Interviewer: The target is an HD domain-containing protein from Candidatus Woesebacteria, possibly a single domain of it: MKISDVYQKLSVPPNLQEHMLKVCGVVTFIEGYWIGGEEIDWNFIKKAALLHDVGNIVRFDFDNHPEFLRDEQSRVGYWRDVQKQMVEKYSKDDHAATKKILQEVGVDEKLIEIIWEMRFGKSVATRDSNNWPLKIILYADLRTLPLGIGTLEERLHDVRQRLSKYSTRADFKDLVNACRDIEKQIQQKVNIPLEQISDETLEIDSQVSLETEI

The starting design is a 64-residue minibinder: QEYSPVMQKVLAKDLDNITPQEQEDLEAFLKGYRGEGITSDKQVLRGLRDFNKRLKEKRKAARQ

Co-folded model of the target and the binder:
């Protein structure tokens, strides 16, 4: 089963497909400029990037952020119905929905585990770990905002403004600082400024990514 | 010829996993690009990615 088959089977909206392709593009960029000595399974991280949000439609806020659908805004009624079906079948929680989908399609348990762990709320543990695949995928996801590539600081501002479940936590500042530390940790391994990651510099090969076997 | 903005940022980076020889090779690579008048950020990025691929190949060969 290919990534494209998963996206079709689960009715993954085009904007979520584009997000996951961009996260994979950020991982691919980091790979190309990585000069650290760590042995990293880059294809594993890229596959995680392409699957990490497959259930995210269950938490879409069609009322407050219809623009995140981009060209699909004219079909919001259809996507509301897809959301309802996915919530009923899997979960109203996006992490739980994604996990159940990945189990159903039969992806490797190590992929399910890294996708479960790549959360802003686990940033302190991720910073303090030696888990470079997890640091890389979390960072790549943080750099990929709903409407395109942004800086880490733009993402952290967005989290503070839009994600009250995190911004109201007593440890929110520690989570923010952990993300900044993760960026510094990655920058020490990459021989180009991470600021060079942008919509203009990414080279996304959608066909190669969509043809990847799960 | 002047270094492009992206080349200047690459040269300013202090990397903790690069050997003195690898640093010398990087500087020689960028001097060659400057000597050819290459100023496009995309050309520099692609060239550096290819340079990094060769660097990793050399590291792998040295481990045998």
């Amino acid at each position: 089963m290919k990534i494209s088959d998963v996206y079709q089977k689960l009715s993954v909206p085009p904007n979520l497909q584009e997000h996951m392709l961009k996260v994979c593009g950020v991982v691919t960029f980091i790979e190309g400029y990585w000069i650290g000595g760590e042995e990293i399974d880059w294809n594993f991280i890229k596959k995680a990037a392409l699957l990490h949000d497959v259930g995210n439609i269950v938490r879409f806020d069609f009322d407050n952020h219809p623009e995140f659908l981009r060209d699909e805004q004219s079909r919001v009624g259809y996507w509301r119905d897809v959301q309802k079906q996915m919530v009923e079948k899997y979960s109203k929680d996006d992490h739980a929905a994604t996990k159940k989908i990945l189990q159903e399609v039969g992806v490797d348990e190590k992929l399910i585990e890294i996708i479960w762990e790549m959360r802003f709320g686990k940033s302190v543990a991720t910073r303090d770990s030696n888990n470079w695949p997890l640091k890389i995928i979390l960072y790549a996801d943080l750099r990929t905002l709903p409407l395109g590539i942004g800086t880490l600081e733009e993402r952290l501002h967005d989290v503070r403004q839009r994600l009250s479940k995190y911004s109201t936590r007593a440890d929110f500042k520690d989570l923010v600082n952990a993300c900044r530390d993760i960026e510094k940790q990655i920058q020490q391994k990459v021989n180009i400024p991470l600021e060079q990651i942008s919509d203009e510099t990414l080279e996304i090969d959608s066909q190669v990514s969509l043809e990847t076997e799960i | 010829q002047e270094y492009s903005p992206v080349m200047q940022k690459v040269l300013a980076k202090d990397l903790d996993n690069i050997t003195p020889q690898e640093q010398e090779d990087l500087e020689a690579f960028l001097k060659g690009y400057r000597g050819e008048g290459i100023t496009s950020d995309k050309q520099v990025l692609r060239g550096l990615r290819d340079f990094n691929k060769r660097l990793k190949e050399k590291r792998k060969a040295a481990r045998q």

Where does it sit?

Designer: Against the target's helices and loops around F29 to G37 and Q187 to E203. All structures and binding outcomes here are computed predictions, with no experimental measurement behind them.

Interviewer: The first candidate makes the swaps V6T and K9E in the binder's first helix. V6 grazes target I192 and Q196, and K9 rests on P193. What happens?

Designer: The pair is computed to be strongly unfavorable, with no reliable placement of the binder. Added polarity or reversed charge may disturb this patch, but neither swap can be singled out.

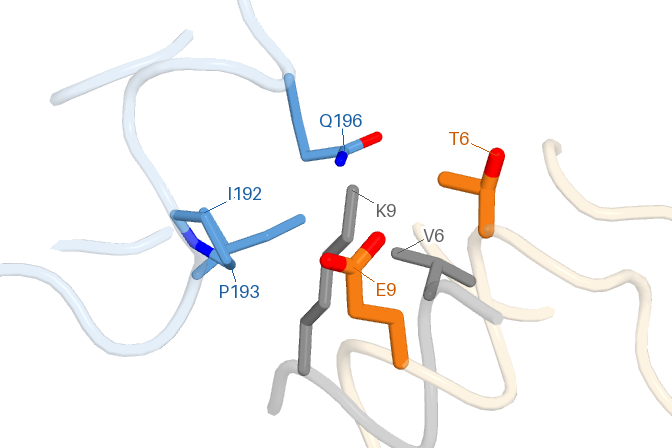
V6T and K9E near target I192, P193 and Q196, with old side chains gray, new ones orange and target residues blue. Here and below, any dashes link polar atoms that lie close in one sampled model; the description keeps to bonds found in a majority of the models.

Interviewer: What about K13F and L15P in the binder's loop? K13 hydrogen-bonds to target Q187 and touches P193, while L15 lies against I35 and N191.

Designer: They come out neutral, so the start remains the working design. F13 meets target Q187, Q188, V190 and N191, while P15 keeps only I35. Gains and losses may cancel.

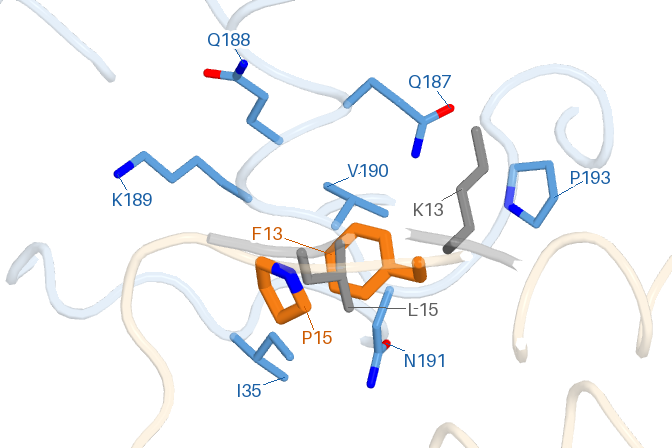
K13F and L15P near target I35, Q187 and N191.

Interviewer: And N52Y in helix 3? N52 touches target I35 and hydrogen-bonds to N191 and the G32 backbone.

Designer: That is computed to be highly unfavorable, and no dependable pose emerges. Asparagine's small amide bridges both stretches of the site, probably in a space too tight for tyrosine.

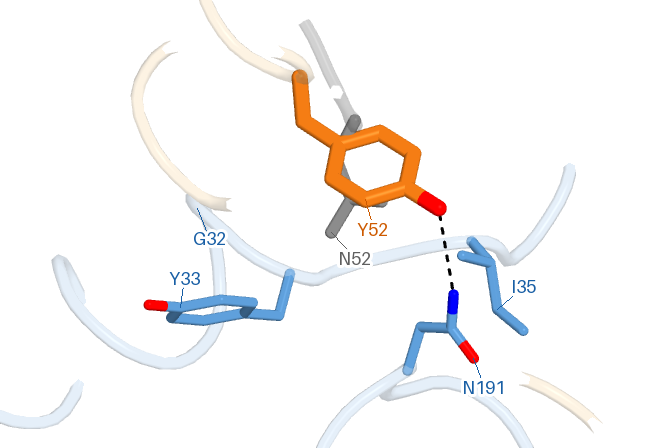
N52Y near target G32, I35 and N191.

Interviewer: Suppose K9A and K13S replace the lysines that touch target P193 and, in K13's case, Q187?

Designer: The result is computed to be favorable and becomes the working design. A9 still touches target P193, while S13 only brushes N191. The proline ring may prefer a small nonpolar neighbor, though the swaps act together here.

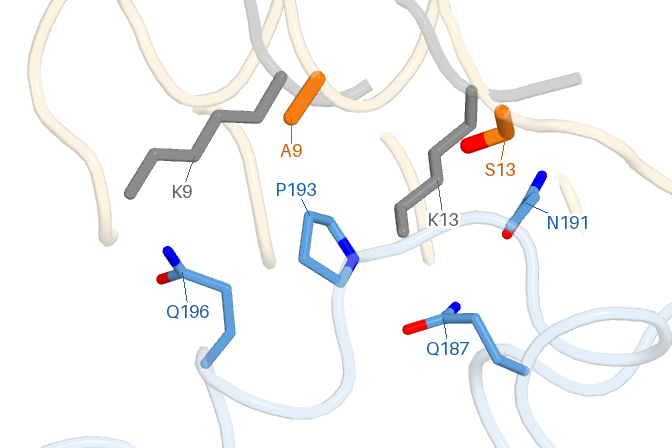
K9A and K13S near target Q187, N191 and P193.

Interviewer: Next are N17D and R49K. Loop residue N17 skims target I35 through G37. R49, in helix 3, contacts target G32 and Y33 and salt-bridges E203.

Designer: This candidate is computed to be unfavorable. K49 keeps those contacts. D17 bonds to the target's G37 backbone and pairs with K189, and binder D16 gains a hydrogen bond to Q188. However, D17 also approaches target E38, and repulsion may outweigh the gains.

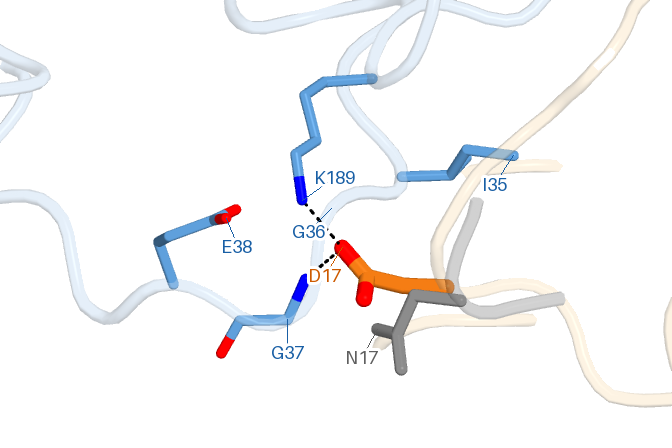
N17D near target G37, E38 and K189.

Interviewer: How does S40D fare, at a loop position with no lasting target contact?

Designer: It is computed to be favorable and is carried forward. D40 makes no lasting contact either, so the contacts don't explain the gain.

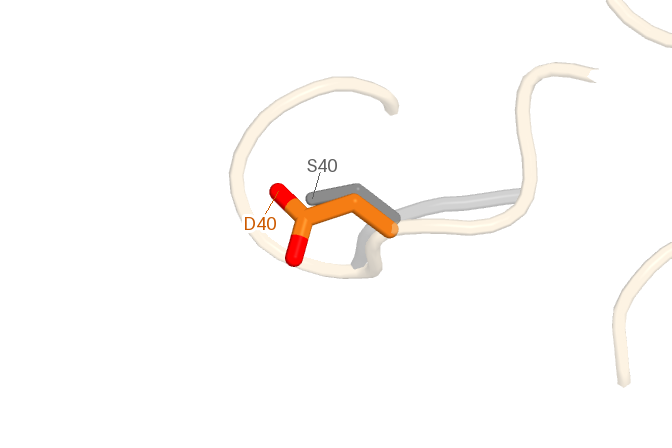
S40D, with no target residue close enough to draw.

Interviewer: And E36K in helix 2, where the glutamate likewise has no regular target partner?

Designer: The prediction is unfavorable. K36 finds no partner either. Overall charge could matter, but that is conjecture.

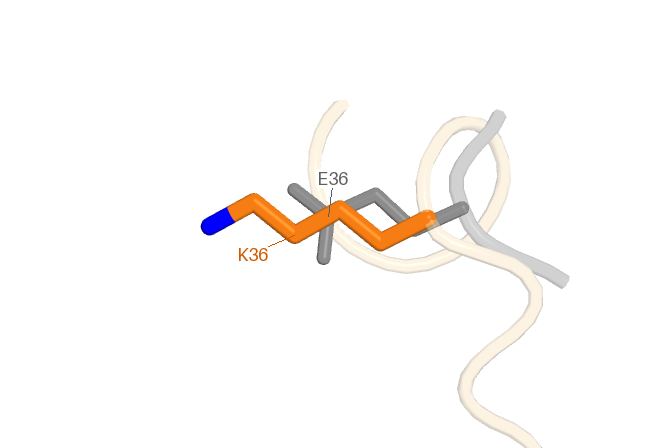
E36K, with no target residue close enough to draw.

Interviewer: What does L15K do to the loop, where leucine meets target I35 and N191?

Designer: It is computed to be unfavorable. K15 loses those contacts, and binder D16 loses its salt bridge to target K189. Leucine's nonpolar bulk probably helps seat the loop.

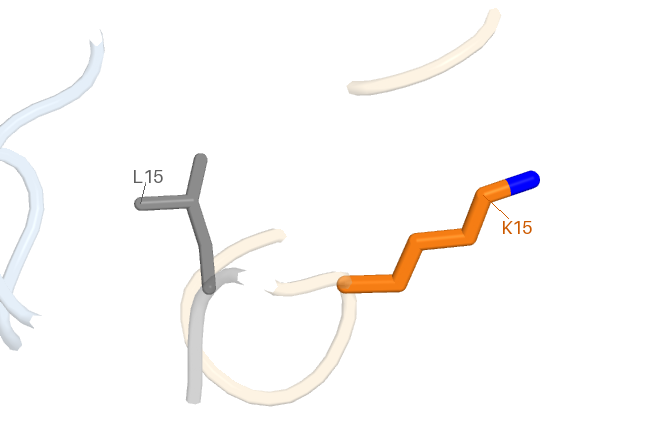
L15K, with the old binder laid onto the new pose and no target residue close enough to draw.

Interviewer: Consider R63K at the end of helix 3, where arginine has no persistent target contact.

Designer: The computed outcome is essentially unchanged, so R63 stays. K63 keeps the charge and merely grazes target E39, apparently too lightly to matter.

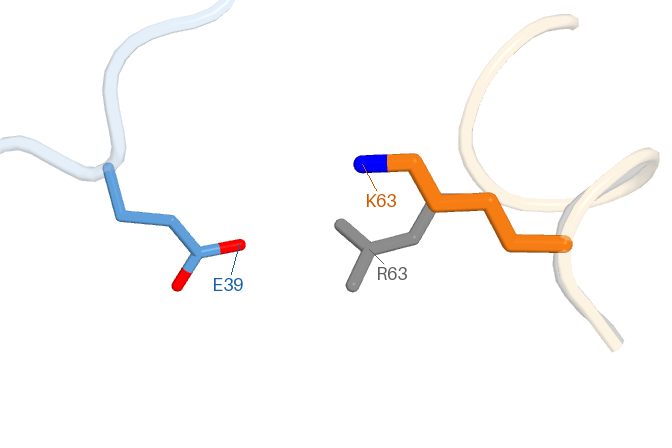
R63K near target E39.

Interviewer: What if A9K restores lysine in helix 1, where alanine touches target P193?

Designer: That is computed to be strongly unfavorable, although K9 keeps P193 and adds a salt bridge to target E195. The contacts don't explain it, but confining a long, charged side chain may cost more than the bridge returns. This candidate does isolate a preference for alanine over lysine.

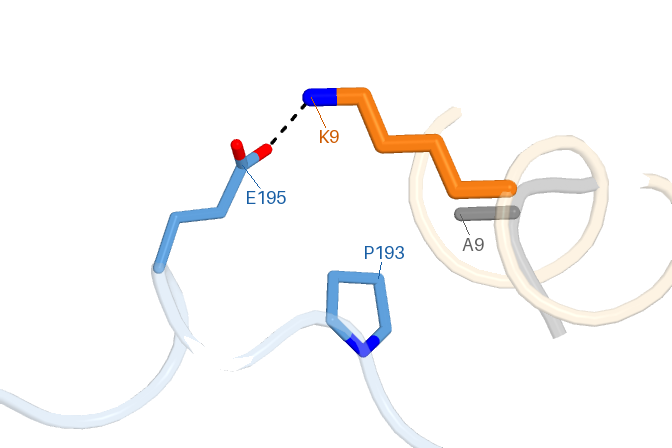
A9K near target P193 and E195.

Interviewer: Now L15K comes with Q21E. L15 contacts target I35 and N191, while Q21, in helix 2, has no stable target contact.

Designer: Together they are computed to be unfavorable. K15 retains only N191, and E21 gains nothing. Binder D16 loses target K189, and binder N52 loses I35, again suggesting that leucine supports neighboring contacts.

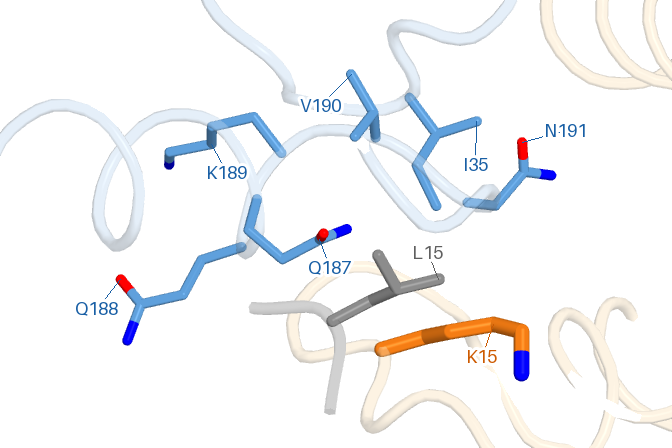
L15K near target I35, K189 and N191.

Interviewer: How about D16S and L45V? Loop residue D16 salt-bridges target K189 and bonds backbone to backbone with Q188. L45, in helix 3, nestles against target Y33, I192, Q196 and T201.

Designer: The computed effect is highly unfavorable. S16 hydrogen-bonds to both partners but cannot form the salt bridge. V45 keeps a backbone bond to Y33 but stops packing against it and T201, and binder V10 loses I192. The missing charge, valine's shorter reach or both may be responsible.

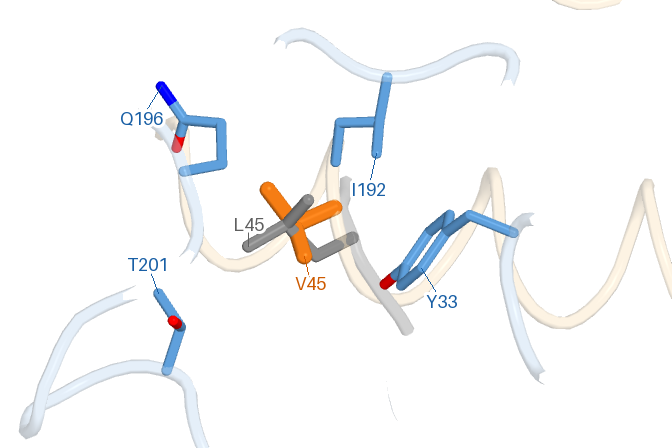
L45V near target Y33, I192, Q196 and T201.

Interviewer: Take V6L with E24A. V6 lightly touches target Q196, and E24, in helix 2, has no consistent target partner.

Designer: This pair is computed to be favorable and joins the working design. L6 lies against target P193 and Q196, while A24 stays unengaged. Leucine's longer reach is a plausible reason, though E24A may contribute.

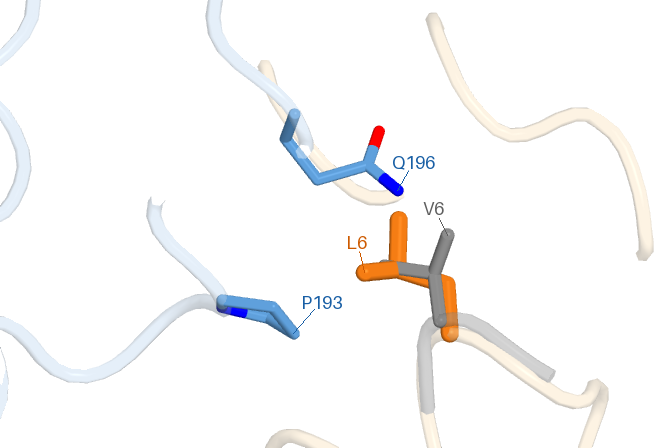
V6L near target P193 and Q196.

Interviewer: What about D14A and L15F in the loop? D14 brushes target Q188, and L15 now meets I35, V190 and N191.

Designer: They are computed to be strongly unfavorable. F15 keeps leucine's partners, A14 has none, and binder D16 no longer rests against target K189. The bulky ring or the missing aspartate may reshape the loop.

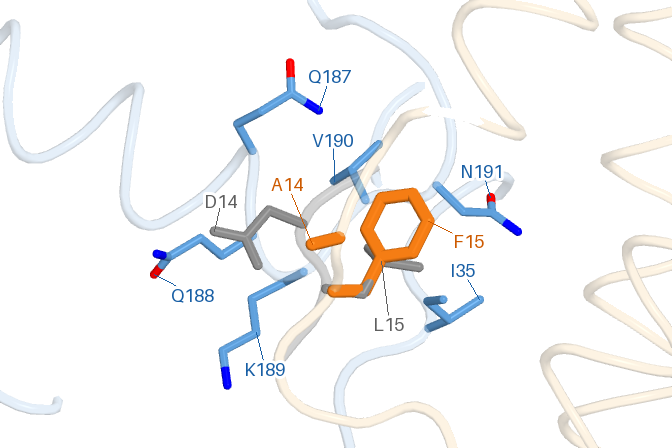
D14A and L15F near target I35, Q188, V190 and N191.

Interviewer: And D14F with L15P, starting from those same contacts?

Designer: The prediction is unfavorable. P15 keeps leucine's partners and adds target K189, while F14 holds no contact. Proline was part of a neutral pair earlier, so losing D14 may matter, although the surrounding sequence differs.

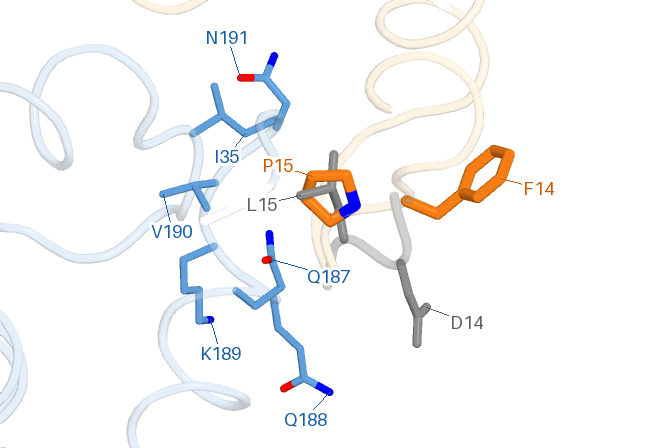
D14F and L15P near target I35, K189, V190 and N191.

Interviewer: What happens with N52Q and L55K in helix 3? N52 bridges target G32 and N191 beside I35, which L55 skims.

Designer: That candidate is computed to be highly unfavorable, leaving the binder's position uncertain. Glutamine keeps the amide but is longer, which fits the idea of a tight space, though K55 may share the blame.

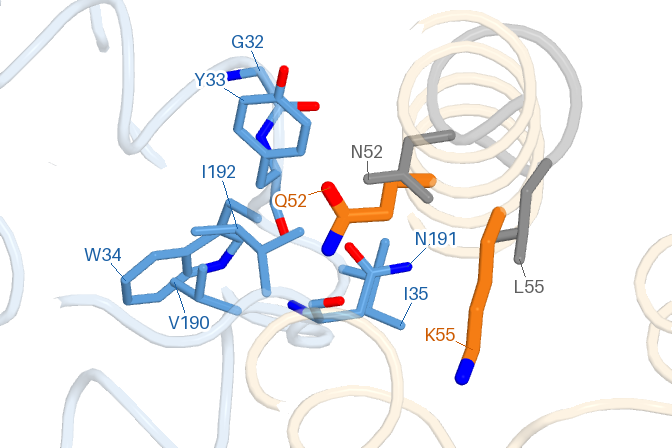
N52Q and L55K, laid onto the earlier design's pose, near target G32, I35 and N191.

Interviewer: And D16K with R59Y? D16 engages target Q188 and K189, and R59, in helix 3, hydrogen-bonds to the target's I35 backbone.

Designer: The combination is computed to be strongly unfavorable. K16 keeps Q188 but loses K189, and Y59 has no lasting contact. Packing shifts elsewhere too, with binder L6 moving from target P193 to I192. Placing lysine near lysine and removing arginine's bond may both hurt.

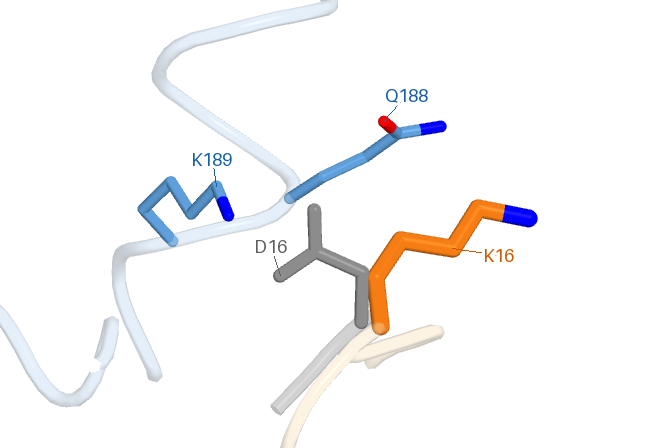
D16K near target Q188 and K189.

Interviewer: Which design comes out best overall?

Designer: The one carrying V6L, K9A, K13S, E24A and S40D. It is computed to be far more favorable than the start, with a confidently predicted interface: QEYSPLMQAVLASDLDNITPQEQADLEAFLKGYRGEGITDDKQVLRGLRDFNKRLKEKRKAARQ

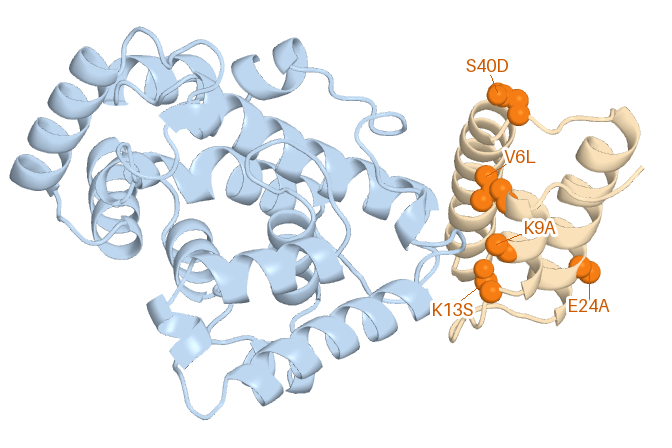
The final complex, with the target pale blue, the binder pale orange and side chains that differ from the start as orange spheres.

Interviewer: So what does this target want from a binder?

Designer: The predictions favor nonpolar side chains of suitable size: binder L6 and A9 against target P193, L15 against I35 and N191, and L45 against Y33. They also favor a compact amide at binder position 52, bridging target G32 and N191, and probably an acid at 16, facing K189. Binder D40 helps for reasons the contacts don't reveal.

In the modelled interface, binder V10 and L48 also cover target I192, R49 pairs with E203, and N17, K42, K56 and R59 bond to the target's backbone, though no candidate isolates their value.

The predictions argue against lysine at binder positions 9, 15 and 36, and against tyrosine at 52. Paired swaps also caution against glutamine at 52, shortening L45, replacing D14 or D16, and placing an acid near target E38. An extra salt bridge alone does not guarantee better predicted binding.